# Antibody Fv mutations at a penicillin-binding protein interface

The target is a penicillin-binding protein transpeptidase domain-containing protein from Holdemanella biformis.

Target sequence: MQSSLKISSVEQVELLENLYRNNFNFTPANIHAVKNSIHLTASENGEFYGKTGTGRVNGQDINGWFIGFIESQNNTYFFSTNIQSEQRATGSKASDIALSILSDLNIWK

Starting Fv, with heavy and light chains each numbered sequentially: VH: QVQLQESGAELMKPGASVKLSCKTSGYTFTDYNMEWLKQRPGHGLEWVGEINPKNGKTKYNEKFKGRATFTADTSSNMAYMQLSSLTTEDSAIYYCARNMGKFPGALDYWGQGTSVTVSS VL: DIVMTQSPSSLSVSAGEKVTLSCKSSQSSYGGVVIIPPAAWYQQKPGQAPKLLIYGTSTRASGVPDRFTGSGSGTDFTLTISSVQAEDLAVYYCQNHLNNQLTFGAGTKLELK

Structure prediction before any mutation:
Amino acid sequence: MQSSLKISSVEQVELLENLYRNNFNFTPANIHAVKNSIHLTASENGEFYGKTGTGRVNGQDINGWFIGFIESQNNTYFFSTNIQSEQRATGSKASDIALSILSDLNIWK
Amino acid sequence: QVQLQESGAELMKPGASVKLSCKTSGYTFTDYNMEWLKQRPGHGLEWVGEINPKNGKTKYNEKFKGRATFTADTSSNMAYMQLSSLTTEDSAIYYCARNMGKFPGALDYWGQGTSVTVSS
Amino acid sequence: DIVMTQSPSSLSVSAGEKVTLSCKSSQSSYGGVVIIPPAAWYQQKPGQAPKLLIYGTSTRASGVPDRFTGSGSGTDFTLTISSVQAEDLAVYYCQNHLNNQLTFGAGTKLELK
């Protein structure tokens, strides 16, 4: 199960961070388009961006992930969550875990 | 002009308590958390903790919990740190510094530092 | 606990040289969530309080010359001074904020030859 992962959560965040800072030299319009497509919501903490995914094998949801960033006037926090199980490891569950942790750390509410 | 003015140097004996002050001006005191930092020669900067002056909520570095106490007086725009049960390891320069945002951020304005010397 | 590791501990350079200061945070995982907080950089000249140079990993604070550039990739953060000047002689600290704590690196001392 774990051997199917090719890239760590830290490496995933690094790729997202490089896109955010435009270290790949994409056009500003393309960067804005990607950013808008993963925008989820806003609060007094700022703007929340992210994307979930669910890996399914033999009809079972065995890998859920949620990756994103929170942008405020003064700070940007990047995060990645990956959960793996024999069943019920969904992107939705990964996002619930991430939101709970980000709230406990006072990064998002 | 944002300014943080700290109290003067303190010479203390082990076991005593010291209360340091940080007078602020040039901004709305209750809009920003105040951070307290310790700097010993050879040890760099160490976070002591913070206070939210609007509601009085505090957070402490575990190393100082139980010995450090933060308060804020919004009528005088003063933040205070009291450190009890002093040892020679508490000899340091202590800074107050403003957190630039209500959510975690960088420290954009600093006091000049207060030297505390604890000697037997 | 997050550890911020700065390198080198000291550096001696000639005026006009480009320098890069490194700061690496330990991996932050809380309840299975990897979080990369932004970095800040401070300059501290002898006998003075620290001064904010960079926040949000790459945003210069007001009044900071454009020769100072901050960047980050994952847990690796850098401060670059494109052409060192005499007034840049100082100790430089990196910092982040996570888990209700501010954590500083041990500092890099920059000296001019």
């Amino acid at each position: 199960m774990q051997s199917s992962l090719k890239i760590s959560s830290v490496e995933q965040v690094e790729l997202l961070e490089n896109l955010y800072r435009n270290n790949f030299n994409f056009t500003p319009a393309n960067i804005h388009a990607v950013k808008n497509s993963i925008h989820l919501t806003a609060s007094e903490n700022g703007e929340f961006y992210g994307k979930t995914g669910t890996g399914r094998v033999n009809g079972q949801d065995i890998n859920g992930w949620f990756i994103g960033f929170i942008e405020s006037q003064n700070n940007t926090y990047f995060f990645s969550t990956n959960i793996q199980s024999e069943q019920r490891a969904t992107g939705s569950k990964a996002s619930d875990i991430a939101l709970s942790i980000l709230s406990d750390l006072n990064i998002w509410k | 002009q944002v300014q943080l003015q700290e109290s003067g140097a303190e010479l203390m004996k082990p076991g005593a308590s010291v209360k340091l002050s940080c007078k602020t001006s040039g901004y709305t005191f209750t809009d920003y958390n105040m951070e307290w930092l310790k700097q010993r020669p050879g040890h760099g900067l160490e976070w002591v903790g913070e206070i939210n002056p609007k509601n009085g909520k505090t957070k402490y570095n575990e190393k100082f919990k139980g010995r450090a106490t933060f308060t804020a007086d919004t009528s005088s725009n003063m933040a205070y740190m009291q450190l009890s049960s002093l040892t020679t390891e508490d000899s340091a320069i202590y800074y107050c510094a403003r957190n630039m945002g209500k959510f975690p951020g960088a420290l954009d304005y600093w006091g000049q530092g207060t030297s505390v010397t604890v000697s037997s | 606990d997050i550890v911020m590791t700065q390198s080198p501990s000291s550096l001696s350079v000639s005026a006009g040289e480009k320098v890069t200061l490194s700061c690496k945070s330990s991996q932050s995982s809380y309840g299975g969530v990897v979080i990369i907080p932004p970095a800040a950089w401070y300059q501290q000249k002898p006998g003075q309080a620290p001064k904010l140079l960079i926040y949000g990993t790459s945003t210069r604070a007001s009044g900071v010359p454009d020769r100072f550039t901050g960047s980050g990739s994952g847990t690796d953060f850098t401060l670059t001074i494109s052409s060192v000047q005499a007034e840049d002689l100082a100790v430089y600290y990196c910092q982040n904020h996570l888990n209700n704590q501010l954590t500083f690196g041990a500092g890099t001392k920059l000296e001019l030859k």

All structures and binding effects here come from computation, not measurement.

## CDR-H3 and the light-chain loops

With heavy Phe103Arg and light His97Asp, the binder is predicted to hold the target more firmly. In CDR-H3, Phe103 rests against target Glu44 and Asn45, whereas Arg103 hydrogen-bonds with target Ser72 and the Asn106 backbone, so a polar side chain may suit this loop-rich surface. Light Asp97, in CDR-L3, keeps the backbone hydrogen bond to target Tyr77. Both mutations enter the working design.

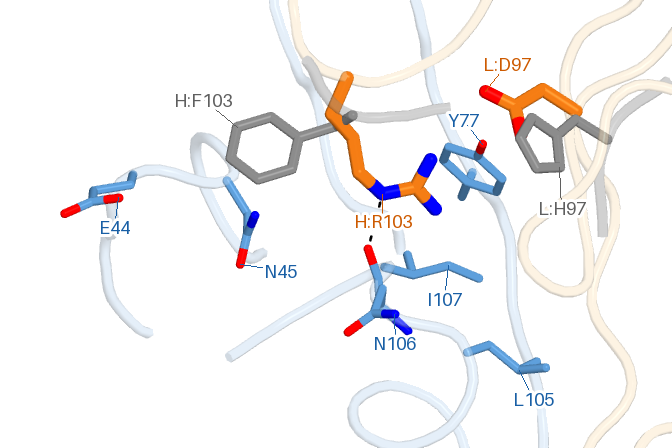
Heavy Phe103Arg and light His97Asp, old side chains gray and new ones orange, with target Glu44, Asn45, Tyr77 and Asn106 in blue. Each close-up shows one of several predicted models, with close polar atoms joined by dashes; the description keeps to bonds found in a majority of the models.

For light Pro38Val and Gly56Asn, the predicted outcome against the working design is a large loss. Pro38 in CDR-L1 sits against target Asn75 and Tyr77, and Gly56 in CDR-L2 grazes target Arg21, Asn74 and Asn75. The variant cannot be placed reliably, but losing proline's rigidity or glycine's compactness could explain it. Neither is kept.

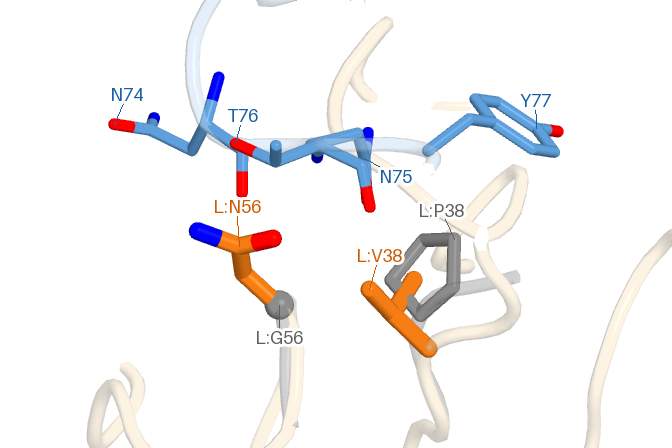
Light Pro38Val and Gly56Asn overlaid on the earlier pose, beside target Asn74, Asn75 and Tyr77.

Should heavy Pro104Tyr, light Gly31Phe and light Val34Thr be made, predicted recognition deteriorates. Heavy 104 trades target Asn75 and Tyr77 for Arg21 and Asn74, light Phe31 packs against target Ile101, and light Thr34 keeps valine's contacts while adding target Val13. But the pose shifts and light Ile36 loses its backbone hydrogen bond to target Phe78, which may outweigh the additions. All are dropped.

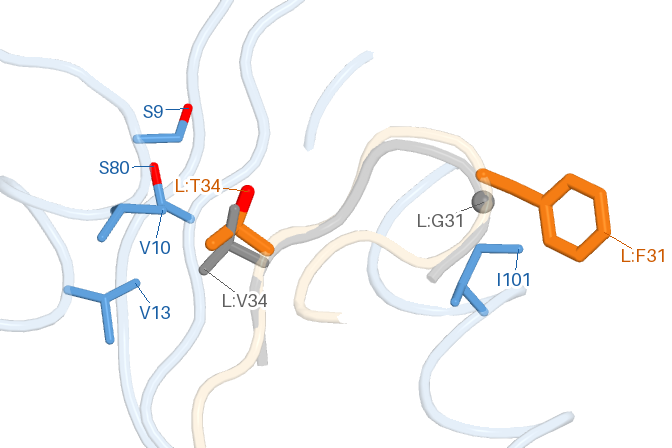
Light Val34Thr and Gly31Phe with target Ser9, Val10, Ser80 and Ile101.

Next come light Val34Ala and Thr57Glu, and the predicted call is reduced binding. Ala34 still touches target Ser9 and Val10 and pairs with the Ser80 backbone, though with less bulk. Glu57 stays against target Arg21 but brings a negative charge near target Glu17, a plausible source of repulsion. The working design stands.

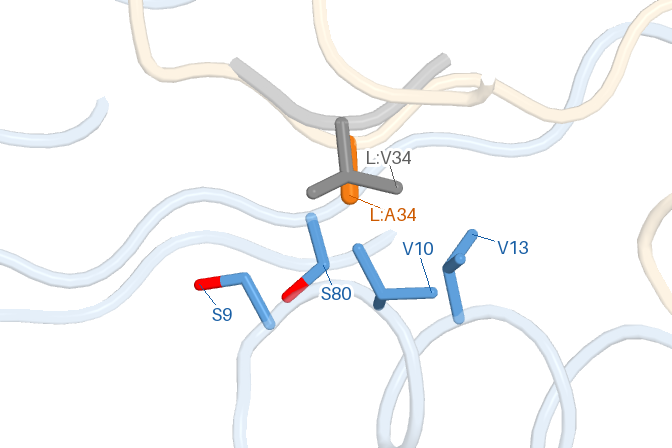
Light Val34Ala with target Ser9, Val10, Val13 and Ser80.

The binder bearing light Tyr30Phe and Pro37Ala outperforms the working design in prediction. These CDR-L1 positions keep their respective target partners, Leu105 and Tyr77, while light Ile36 gains packing against target Glu14 and Phe78. Shedding a hydroxyl beside leucine, or letting the loop settle, may help. Both are carried forward.

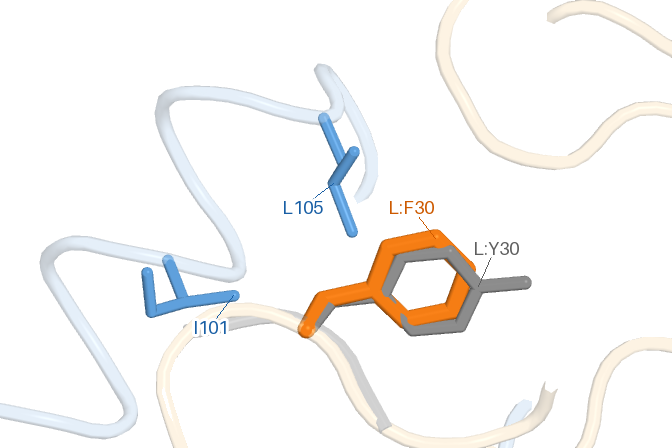
Light Tyr30Phe beside target Ile101 and Leu105.

## Around target Asn74 and Leu105

Heavy Asn33Asp with light Asn99Leu is a predicted loss for binding. Heavy 33, in CDR-H1, makes no lasting contact in either form, and light 99, in CDR-L3, only brushes target Leu105 either way. The contacts don't explain the loss, and the pair is dropped.

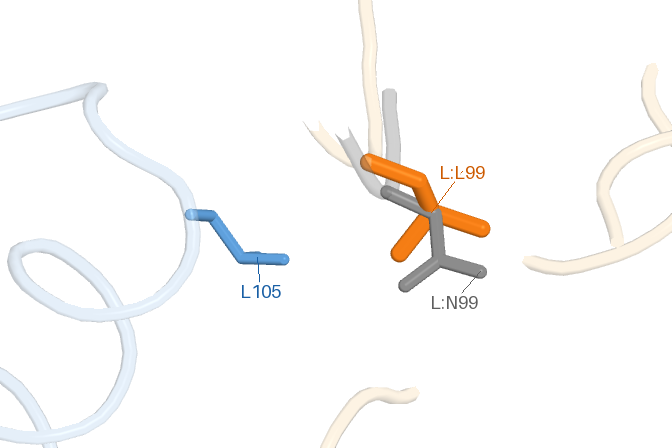
Light Asn99Leu near target Leu105.

With heavy Met100Leu and Arg103Gly, the binder is expected to hold the target about as firmly. Leu100 packs against target Asn74, which methionine only skims, while Gly103 gives up arginine's contacts with target Asn106. The effects may cancel, or arginine may contribute little here. The working design stays.

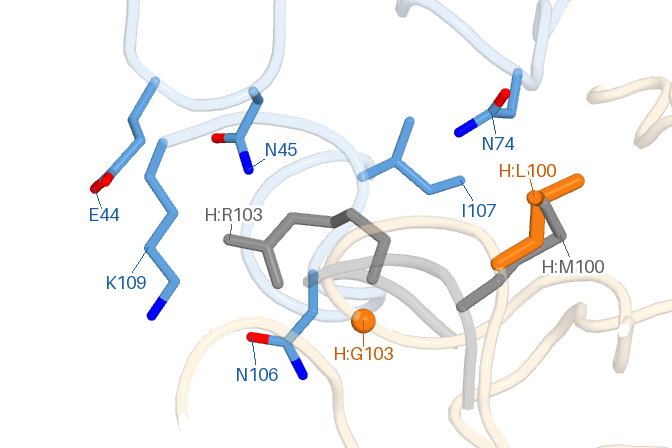
Heavy Arg103Gly and Met100Leu with target Glu44, Asn74 and Asn106.

For light Val33Thr, Ile36Phe and Pro38Val, the computed outcome is a large loss. Thr33 hydrogen-bonds to target Thr81 but surrenders valine's packing on Ile97 and Ala98. Phe36 loses side-chain contact with target Glu17 and Phe78, and Val38 loses target Tyr77. CDR-L1 seems to need a close nonpolar fit, and the repeat of Pro38Val makes it a suspect. None is kept.

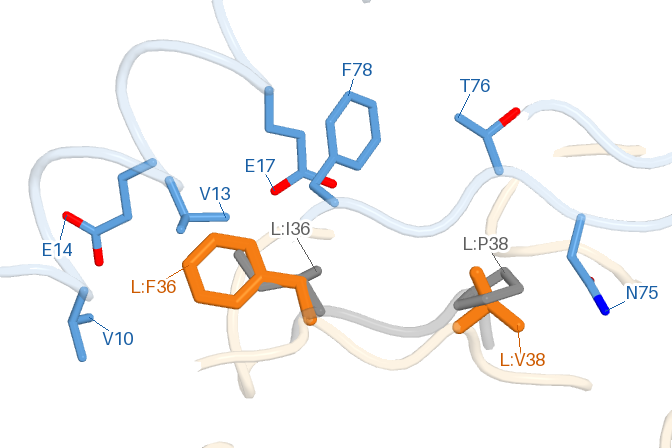
Light Ile36Phe and Pro38Val with target Val13, Glu14, Glu17, Asn75 and Phe78.

Should light Phe30Leu and Tyr55Phe be made, recognition is predicted to deteriorate. Leu30 still meets target Leu105, perhaps covering it less well than a ring does. Framework position 55, stripped of its hydroxyl, goes from packing against target Asn74 to hardly reaching it. Both are discarded.

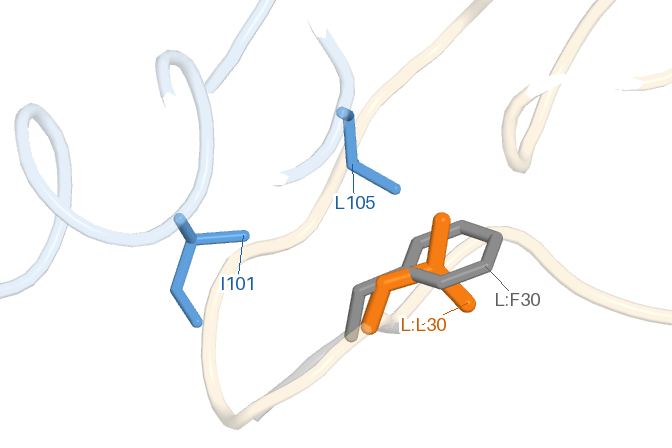
Light Phe30Leu beside target Ile101 and Leu105.

For heavy Tyr32His, Asn33Asp and Ala106Gly, the predicted call is enhanced binding. Positions 32 and 106 have no stable target contact before or after, but Asp33 now hydrogen-bonds to target Asn74. Heavy Lys57 gains a salt bridge with target Glu44, and heavy Arg103 exchanges target Asn106 for Glu71. Asn33Asp made no such bond earlier, so its companions may help seat the heavy chain. All three join the working design.

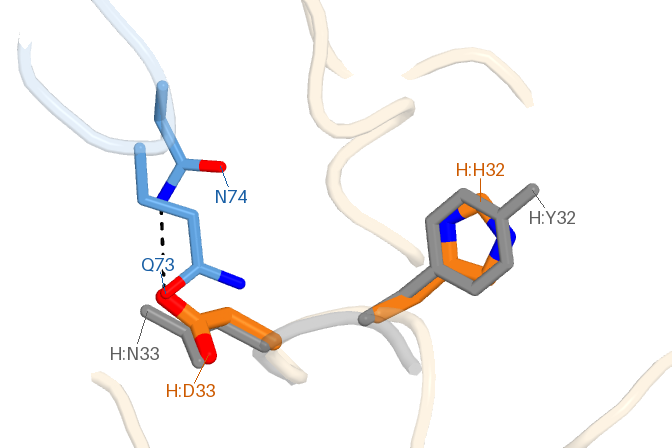
Heavy Asn33Asp and Tyr32His near target Gln73 and Asn74, with the old binder overlaid on the new pose.

The binder bearing heavy Gly101Val and light Asn99Lys is predicted to underperform the working design. Val101 loses glycine's faint contact with target Gln73 and Asn74, while Lys99 packs against target Leu105, which asparagine only grazes. Light Asp97 loses a hydrogen bond to target Asn75 and packing on Tyr77, so the cost may be indirect. Neither stays.

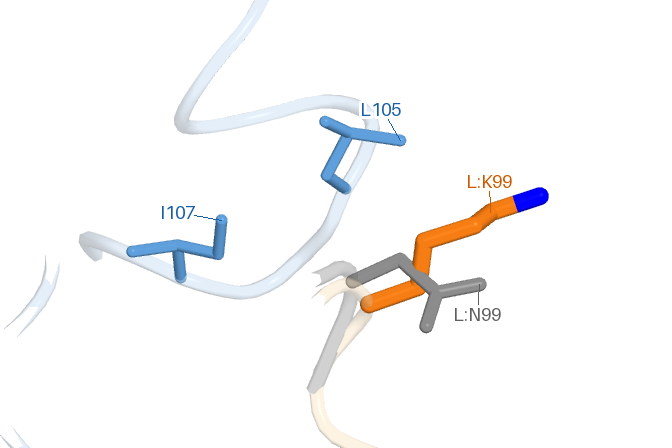
Light Asn99Lys with target Leu105 and Ile107.

## The CDR-L1 strand and the heavy-chain contacts

Light Val34Phe with Ile35Thr is a large predicted loss for binding. Val34 lies against target Ser9 and Val10 while pairing with the Ser80 backbone, and Ile35 rests on target Tyr77. No trustworthy pose emerges for the variant; a ring may crowd that site, and threonine offers less nonpolar surface. Both are dropped.

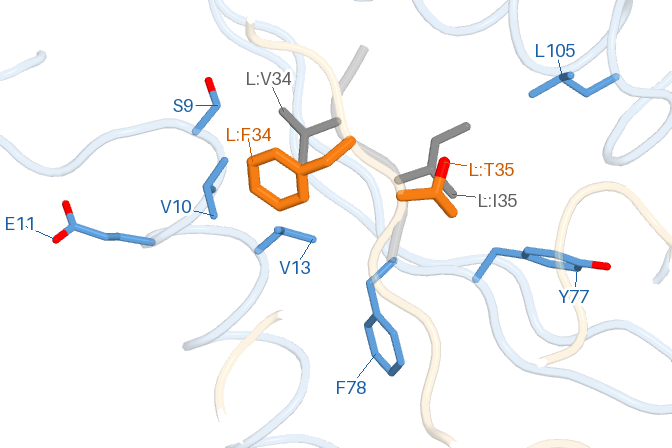
Light Val34Phe and Ile35Thr overlaid on the earlier pose, with target Ser9, Val10 and Tyr77.

With heavy His32Tyr, heavy Arg103Phe and light Ser29Asp, the modelled binder holds the target far less firmly. Heavy 32 and light 29 make no lasting contact either way. Phe103 packs against target Ile70, Ser72, Asn75 and Tyr77, replacing arginine's contact with Glu71 and hydrogen bonds to Ser72 and Thr76. The pose shifts, breaking the heavy Asp33 and Lys57 links to the target, which probably contributes. Nothing is retained.

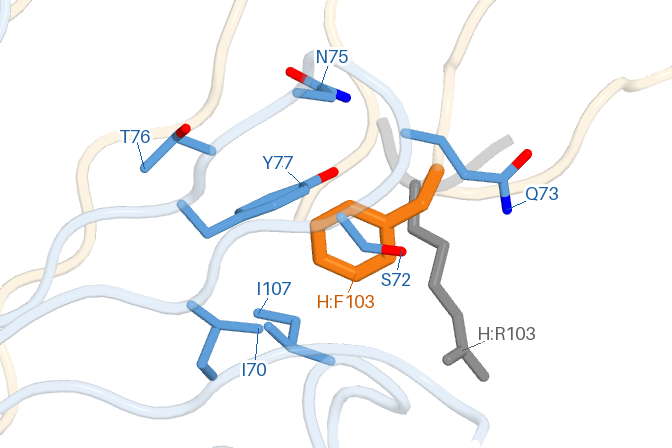
Heavy Arg103Phe with target Ile70, Ser72, Asn75 and Tyr77, the old binder overlaid on the new pose.

For heavy Glu35Asn, light Ile36Asn and light Asp97Leu, the predicted outcome is a loss. Heavy 35 gives up a marginal contact with target Asn74. Light Asn36 hydrogen-bonds to target Glu17 but loses packing on Glu14 and Phe78, and light Leu97 forfeits aspartate's side-chain bonds to target Asn75 and Tyr77. Each light-chain site seems to get unsuitable polarity. The working design stands.

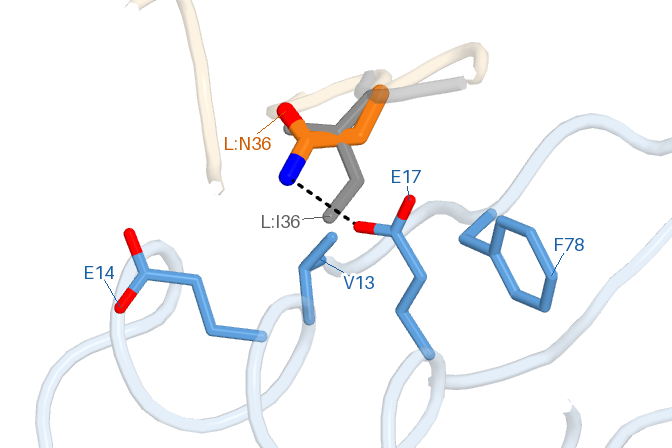
Light Ile36Asn with target Val13, Glu14, Glu17 and Phe78.

Should heavy Asp31Leu and light Ile36Phe be made, computed recognition deteriorates. Heavy 31 only skims target Gln73 in either form. Light Phe36 reaches target Val10 but again loses isoleucine's packing on Phe78, suggesting that shape matters more than size. The heavy Lys57 salt bridge also disappears. Neither is kept.

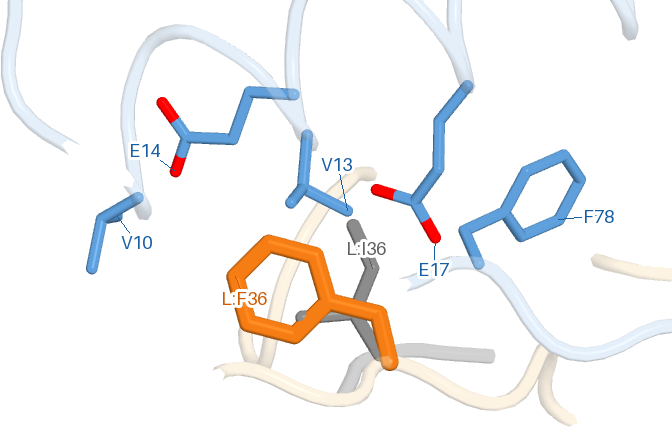
Light Ile36Phe with target Val10, Val13, Glu17 and Phe78.

For heavy Lys57Leu, heavy Arg103Phe and light Ile35Phe, the predicted call is sharply reduced binding. Leucine cannot form the CDR-H2 salt bridge to target Glu44, Phe103 lacks arginine's hydrogen-bonding side chain, and Phe35 adds bulk where isoleucine meets target Tyr77. Without a dependable pose, these remain possible causes only. All are dropped.

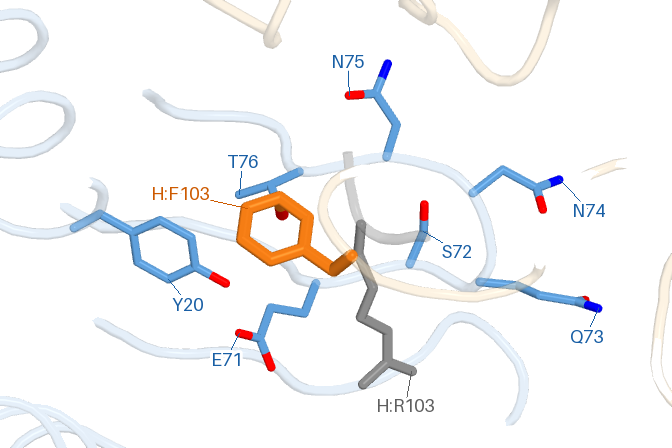
Heavy Arg103Phe with target Glu71, Ser72, Asn75 and Thr76.

## What this target wants from a binder

The best design carries heavy Tyr32His, Asn33Asp, Phe103Arg and Ala106Gly with light Tyr30Phe, Pro37Ala and His97Asp. It is predicted to bind far better than the starting Fv, with a confidently modelled interface.

Final sequence: VH: QVQLQESGAELMKPGASVKLSCKTSGYTFTDHDMEWLKQRPGHGLEWVGEINPKNGKTKYNEKFKGRATFTADTSSNMAYMQLSSLTTEDSAIYYCARNMGKRPGGLDYWGQGTSVTVSS VL: DIVMTQSPSSLSVSAGEKVTLSCKSSQSSFGGVVIIAPAAWYQQKPGQAPKLLIYGTSTRASGVPDRFTGSGSGTDFTLTISSVQAEDLAVYYCQNDLNNQLTFGAGTKLELK

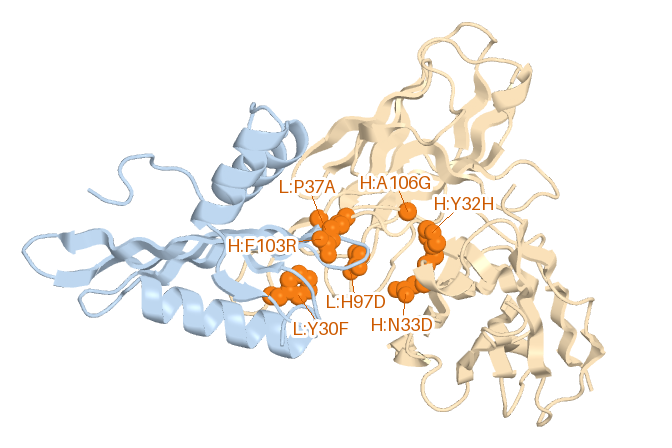
The final complex, target pale blue and binder pale orange, with side chains that differ from the start as orange spheres.

Since mutations always came in groups, preferences at single positions are inferences. The predictions favor a nonpolar CDR-L1 whose backbone pairs with target Phe78 and Ser80. That means branched aliphatic side chains at light 33 to 36, proline at light 38, and phenylalanine at light 30 against target Leu105.

Around the target's loops they favor polar partners: light Asp97 for target Asn75 and Tyr77, heavy Asp33 for target Asn74, and heavy Lys57 for target Glu44. Arginine suits heavy 103, although glycine is tolerated alongside heavy Met100Leu.

They argue against aromatic or polar replacements within light 33 to 36, valine at light 38, a return to phenylalanine at heavy 103, and negative charge at light 57 near target Glu17.